The target is a bacterial probable Fe(2+)-trafficking protein, with the sequence: MTEQSQDRIVFCQKFQKKLPGLTQPPLPGELGMRIFEHISYQAWQEWRTEQTKIINELKLKVFEKSAQDTLQQHLQKFLFENAKTIFDDKANS

The starting nanobody, numbered sequentially along its chain, is: EVQLVESGGGLVQAGESLRLSCAASGSSAPINEWGWYRQPPGKQREGVAAISSYGSTWYAESVKGRFAISKANAKNTVYLQMNSLRPEDTAVYYCKVLIEGDFYWGQGTQVTVSS

Every structure here, and the effect of every mutation, is inferred from a computed model of the interface rather than measured.

The first variant is E33G+F103L. Binder Glu33, in CDR1, rests against the target's Thr85 and Ile86 and hydrogen-bonds to the Ile86 backbone, while Phe103, in CDR3, covers target Lys84, Thr85, Ile86 and Asp89. The variant is likely a poorer binder than the starting design, and the model cannot place it reliably. Both mutations take material away from the same target loop, so either could be responsible.

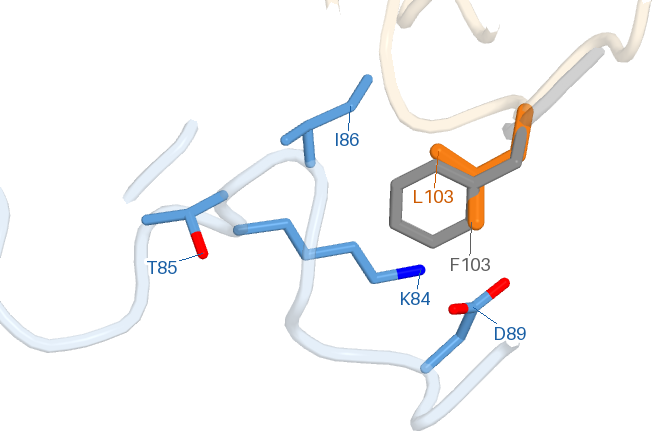
F103L laid onto the earlier pose near target Lys84, Thr85, Ile86 and Asp89, with the old side chain gray, the new one orange and target residues blue. Here and below, any dashes link polar atoms that lie close in one sampled model; the text follows the consensus of the predictions, so the two can differ.

P30I+N32S changes CDR1, where Pro30 has no consistent partner and Asn32 only grazes the target's Gln13 and His38. Computed against the starting design, the outcome is positive for binding, and this becomes the running best. Ile30 meets target Glu37, while Ser32 stays marginal. In CDR2, Ser53 gains hydrogen bonds to target Glu37 and His38, and Tyr54 reaches target Glu30, although CDR3 gives up contacts with target Thr85 and Asp89. The pair may let CDR2 settle against the target's helix, but their contributions cannot be separated.

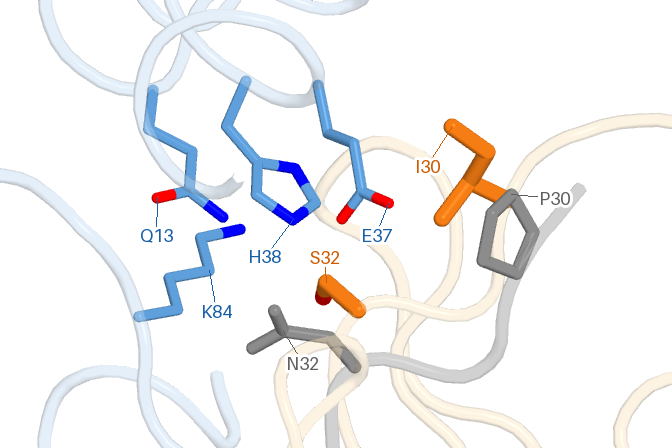
P30I+N32S with target Gln13, Glu37, His38 and Lys84.

Next comes I30L+Y54D. Ile30 touches the target's Glu37, and Tyr54 lies against target Glu30 and Arg34, hydrogen-bonding to the arginine. This variant is predicted to lose a great deal of affinity, and no dependable complex emerges. Aspartate removes the ring and puts a negative charge near target Glu30, a plausible cause, though the leucine may contribute too.

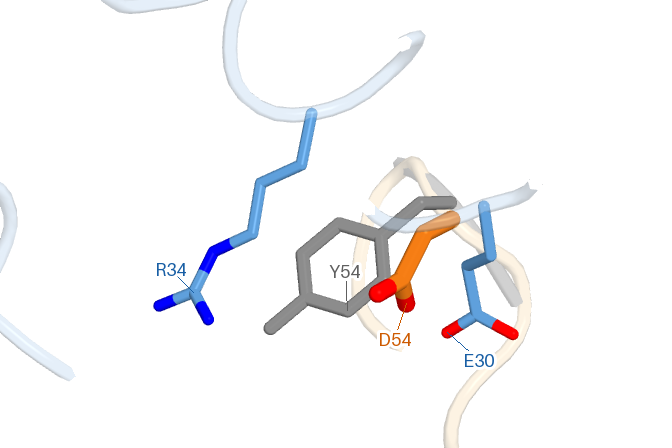
Y54D laid onto the earlier pose beside target Glu30 and Arg34.

S53T adds a methyl group to the CDR2 serine that hydrogen-bonds to the target's Glu37 and His38. Predicted binding is down against the running best. Thr53 only brushes those residues, and binder Lys96 loses a hydrogen bond to target Asn92. The branched side chain probably makes it harder to aim the hydroxyl at its partners.

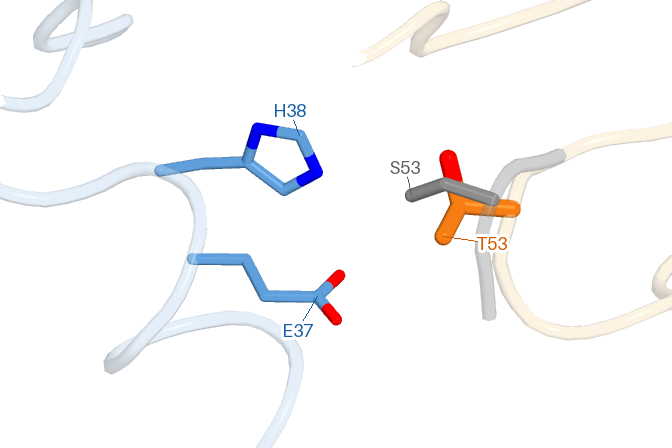
S53T with target Glu37 and His38.

In A50D+E100D, the original Ala50 of CDR2 sits against the target's Phe87, and Glu100 of CDR3 lies along target Phe11 and Lys18, forming a salt bridge with the lysine. The prediction amounts to a large setback, with the binding mode left uncertain. Asp50 would press a charge against a hydrophobic surface, and Asp100 keeps its charge but may lack the reach.

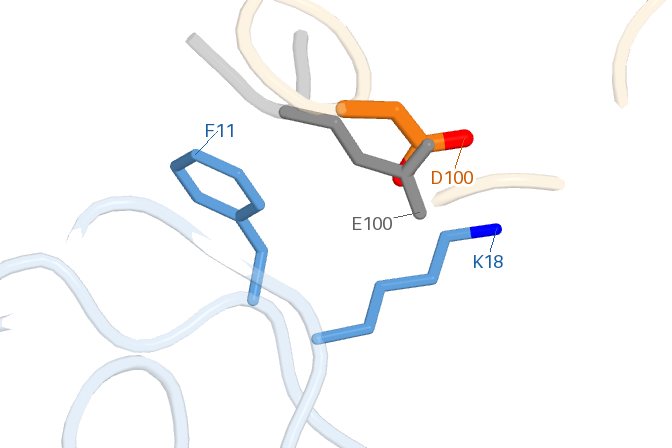
E100D laid onto the earlier pose beside target Phe11 and Lys18.

S53H+G101V replaces Ser53, with its hydrogen bonds to target Glu37 and His38, and Gly101, whose backbone hydrogen-bonds to target Lys84. It is likely a far poorer binder than the running best, and the model finds no convincing fit. Histidine may be too large for the serine's place, and valine restricts backbone angles that glycine adopts easily.

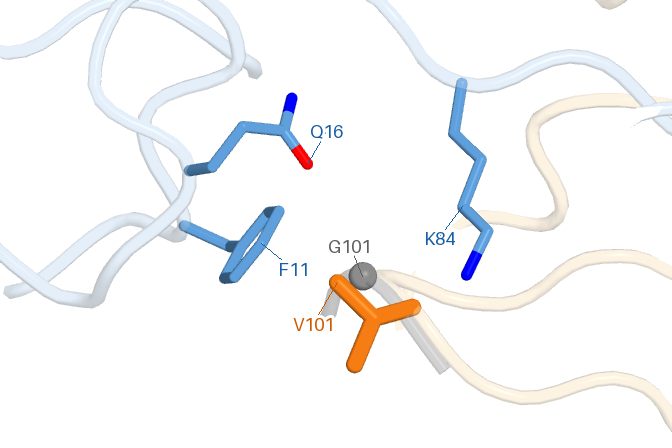
G101V with target Phe11, Gln16 and Lys84.

G35N+S56T alters two lightly engaged positions: Gly35 just reaches the target's Ile86, and Ser56 skims target Glu30. The computed outcome is strongly negative for binding, without a trustworthy pose. Such faint contacts do not explain the loss, although a side chain at position 35 might crowd the target loop.

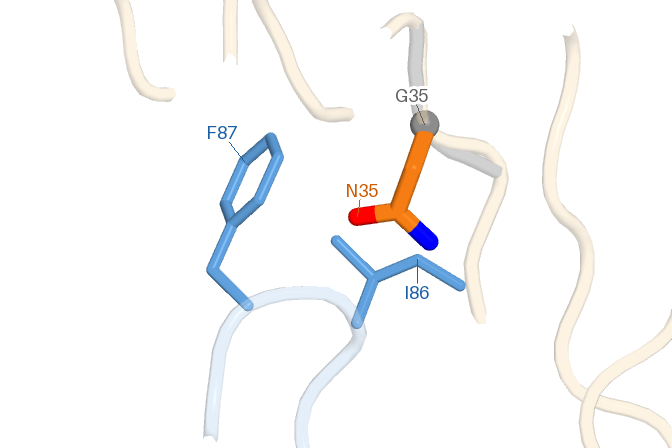
G35N laid onto the earlier pose near target Ile86 and Phe87.

I30F+S32R returns to CDR1, where Ile30 contacts target Glu37 and Ser32 sits at the fringe of target Gln13 and His38. The variant is expected to lose much of its affinity, and its position on the target is unresolved. Both side chains grow, so I suspect crowding, without being able to assign it to either.

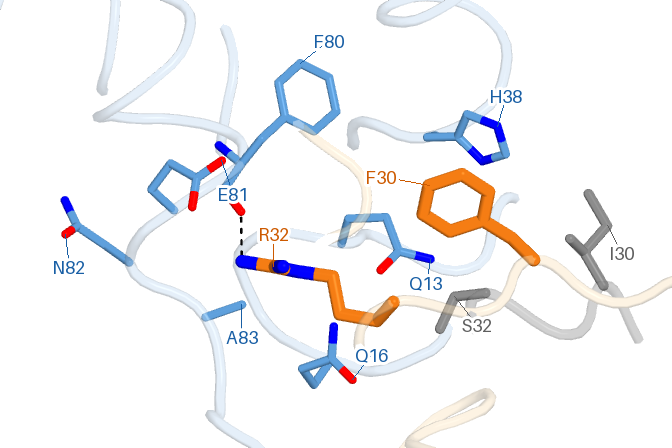
I30F+S32R with target Gln13, Gln16, His38 and the stretch from Phe80 to Ala83.

G35W changes only the glycine that lies just within reach of the target's Ile86. Modelled binding is sharply down against the running best, again with no settled arrangement. Here the single mutation is responsible. Together with the asparagine variant, it suggests that glycine matters by leaving room, whether for the target loop or for the binder's own neighbouring side chains.

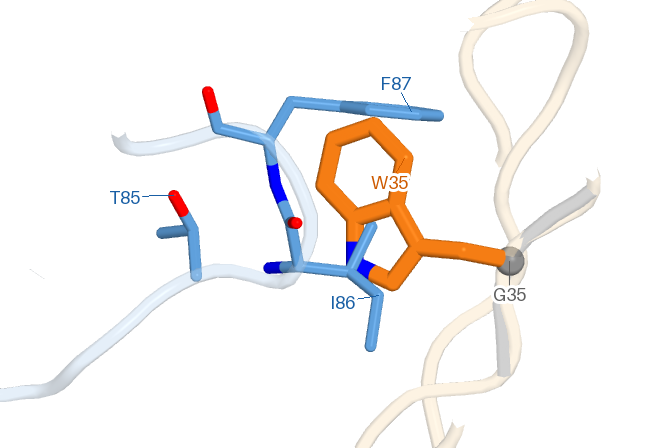
G35W laid onto the earlier pose near target Thr85, Ile86 and Phe87.

W34M+W58V exchanges two tryptophans: Trp34 in CDR1 has only a glancing contact with target Ile86, and Trp58 in CDR2 leans on target Phe87. The result is a predicted improvement, and both mutations enter the running best. Met34 stays marginal and Val58 still meets the phenylalanine. Elsewhere, binder Ile30 gains the target's Val10 and Lys18, and framework Tyr37 closes against target Ile86. Shedding bulk may let the binder seat more snugly, though neither mutation can take the credit alone.

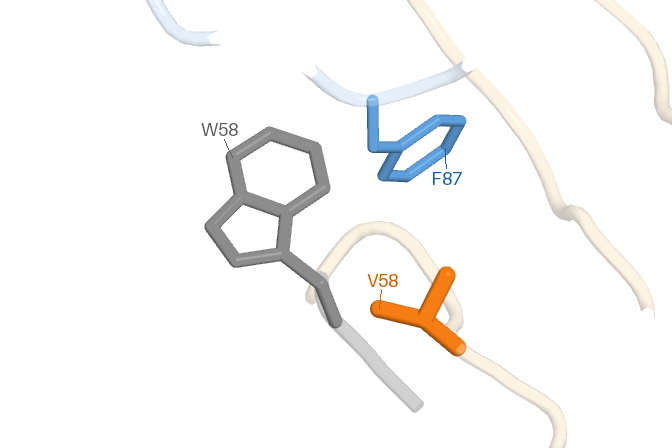
W58V with target Phe87.

In E33S+Y59N, Glu33 starts out resting on the target's Ile86 and hydrogen-bonding to its backbone, while Tyr59 in CDR2 hardly reaches target Phe87. This is likely a much poorer binder than the running best, and it cannot be placed with any assurance. Glu33 has more contact to lose, but the pair alone cannot establish the cause.

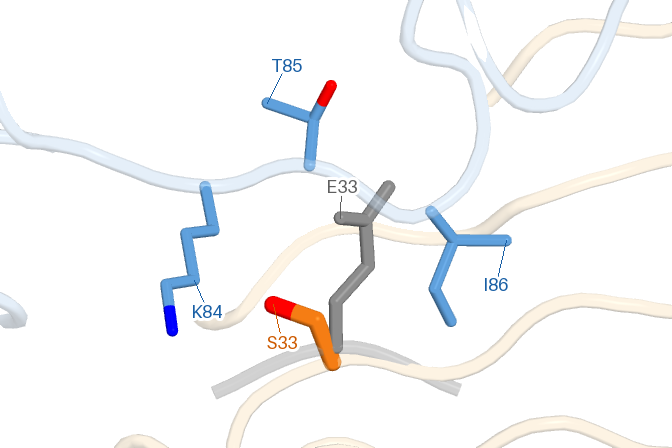
E33S laid onto the earlier pose near target Lys84, Thr85 and Ile86.

E33S by itself changes that same partner of target Ile86 and leaves Tyr59 in place. The computed outcome is heavily negative for binding, and the pose remains in doubt, so this mutation suffices to account for the preceding result. Serine is probably too short to reach the target backbone as the glutamate carboxylate does, which also fits the earlier variant with glycine here.

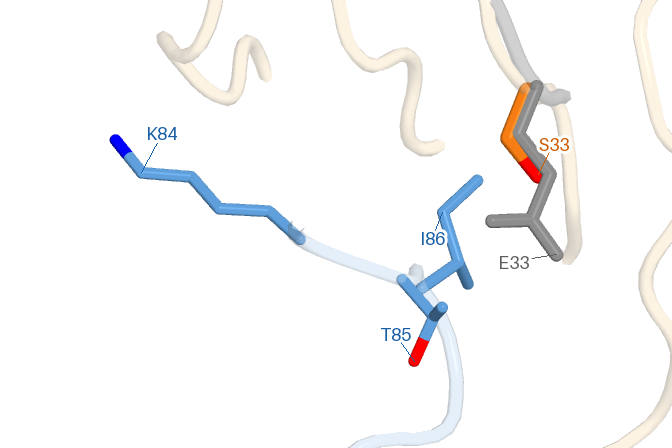
E33S alone, laid onto the earlier pose near target Lys84, Thr85 and Ile86.

S56Q lengthens a CDR2 serine that, in the running best, hydrogen-bonds to the target's Glu30. The variant is predicted to keep about the same affinity, and it is not carried forward. Gln56 lies against that glutamate without the hydrogen bond, and binder Tyr54 loses touch with it. The new packing may roughly offset what is given up.

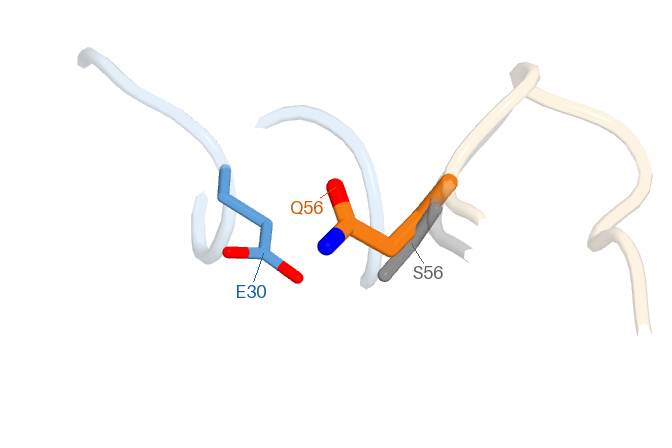
S56Q with target Glu30.

E100M swaps the glutamate that runs along target Phe11 and Lys18, and pairs with the lysine's charge, for a neutral side chain of similar length. Expected binding is down against the running best. Met100 touches both residues but cannot form the salt bridge, and binder Ile30 loses target Val10 and Lys18. Charge therefore seems to matter here as well as shape.

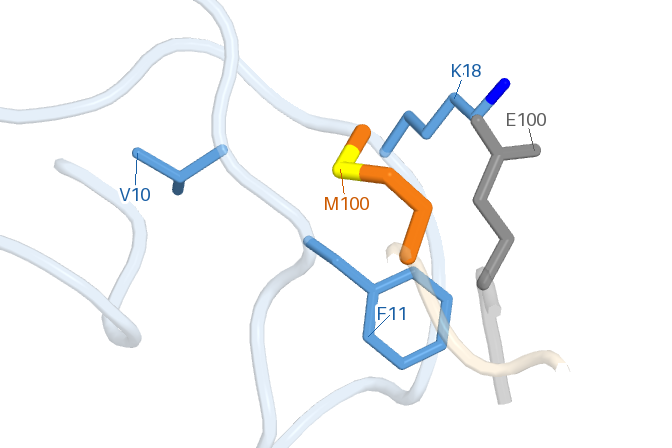
E100M with target Val10, Phe11 and Lys18.

Y54I+F103T replaces two aromatic rings. Tyr54 spreads over the target's helical Glu30, Met33, Arg34, Glu37 and His38, and Phe103 covers target Lys84, Thr85 and Ile86. The model predicts a major setback, and the binder shifts. Ile54 meets target Arg34 and Phe80, while Thr103 merely skims target Asp89. Binder Ile30 trades target Val10 and Lys18 for His38, and Glu33 gains a hydrogen bond to the target's Thr85 backbone. Smaller, branched side chains probably cannot cover what the rings did, though the blame cannot be divided.

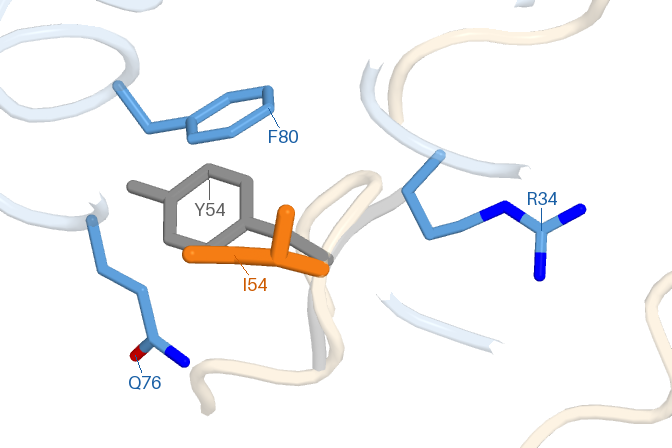
Y54I with target Arg34, Gln76 and Phe80, the old binder laid onto the new pose.

S53T now comes up in the newer running best, where Ser53 hydrogen-bonds only to the target's His38. It is likely on par with the running best, which keeps its serine. As before, Thr53 makes only faint contact with target Glu37 and His38. The cost evidently depends on context, perhaps because the serine here has no bond to Glu37 to lose.

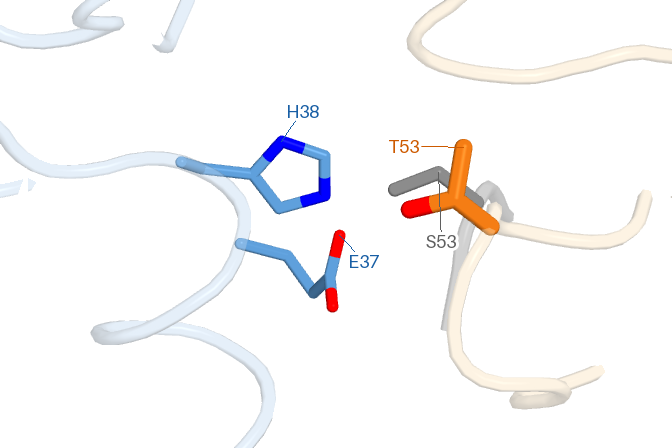
S53T in the newer background, with target Glu37 and His38.

Y54H puts a smaller ring in place of the tyrosine lying across target Glu30, Met33, Arg34, Glu37 and His38. The computed outcome is positive for binding, and the variant becomes the running best. His54 retains all that packing and adds hydrogen bonds to the target's Glu30 and His38. Imidazole seems to suit this largely polar helix face, offering a flat surface with nitrogens that can donate or accept, a combination that aspartate and isoleucine both lack.

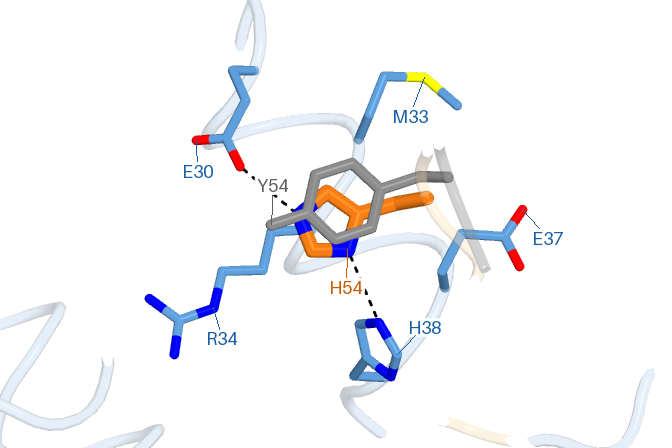
Y54H with target Glu30, Met33, Arg34, Glu37 and His38.

Y59Q changes the CDR2 tyrosine at the edge of the target's Phe87. The variant is expected to hold its affinity about level, and the running best stays as it is. Gln59 is just as peripheral, which suggests that this position contributes little to the interface.

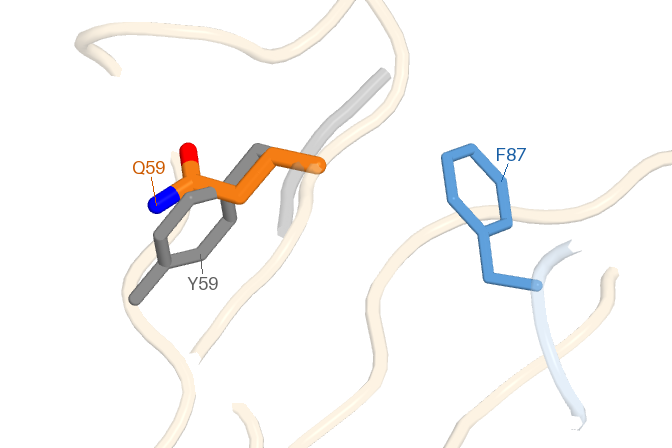
Y59Q with target Phe87.

The best design overall carries P30I+N32S+W34M+Y54H+W58V. It is predicted to bind far better than the start, with a confidently modelled interface, and its sequence is: EVQLVESGGGLVQAGESLRLSCAASGSSAIISEMGWYRQPPGKQREGVAAISSHGSTVYAESVKGRFAISKANAKNTVYLQMNSLRPEDTAVYYCKVLIEGDFYWGQGTQVTVSS

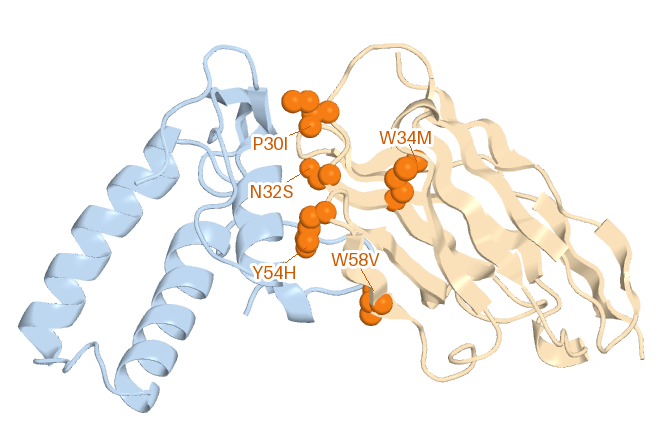
The whole final complex, with the target pale blue, the binder pale orange and the side chains that differ from the start as orange spheres.

The predictions favor a binder that holds the target's loop from Lys84 to Phe87 by both its backbone and its side chains. Binder Glu33, Tyr37 and Lys96 hydrogen-bond to the backbone of target Ile86, and the Gly101 backbone bonds to target Lys84. Binder Ala50, Val58, Leu98 and Phe103 supply nonpolar cover around them. Single mutations support keeping the long glutamate at 33 and the glycine at 35, while Tyr37, Lys96 and Leu98 were never varied.

On the target's strands, the predictions favor aliphatic Ile30 against Ile9, Val10, Phe11 and Lys18, and a long acidic side chain at binder position 100 to pair with Lys18. On the target's helix, they favor a hydrogen-bonding ring at binder position 54, with histidine the best tried, and a small serine at 53 for target His38. Binder positions 56 and 59 tolerate glutamine.

The clearest things to avoid are shortening Glu33, adding bulk at 35 and neutralizing Glu100. On the weaker evidence of paired mutations, the predictions also disfavor aspartate at binder positions 50, 54 or 100, larger side chains at 30, 32, 53 or 101, and losing the ring of Phe103.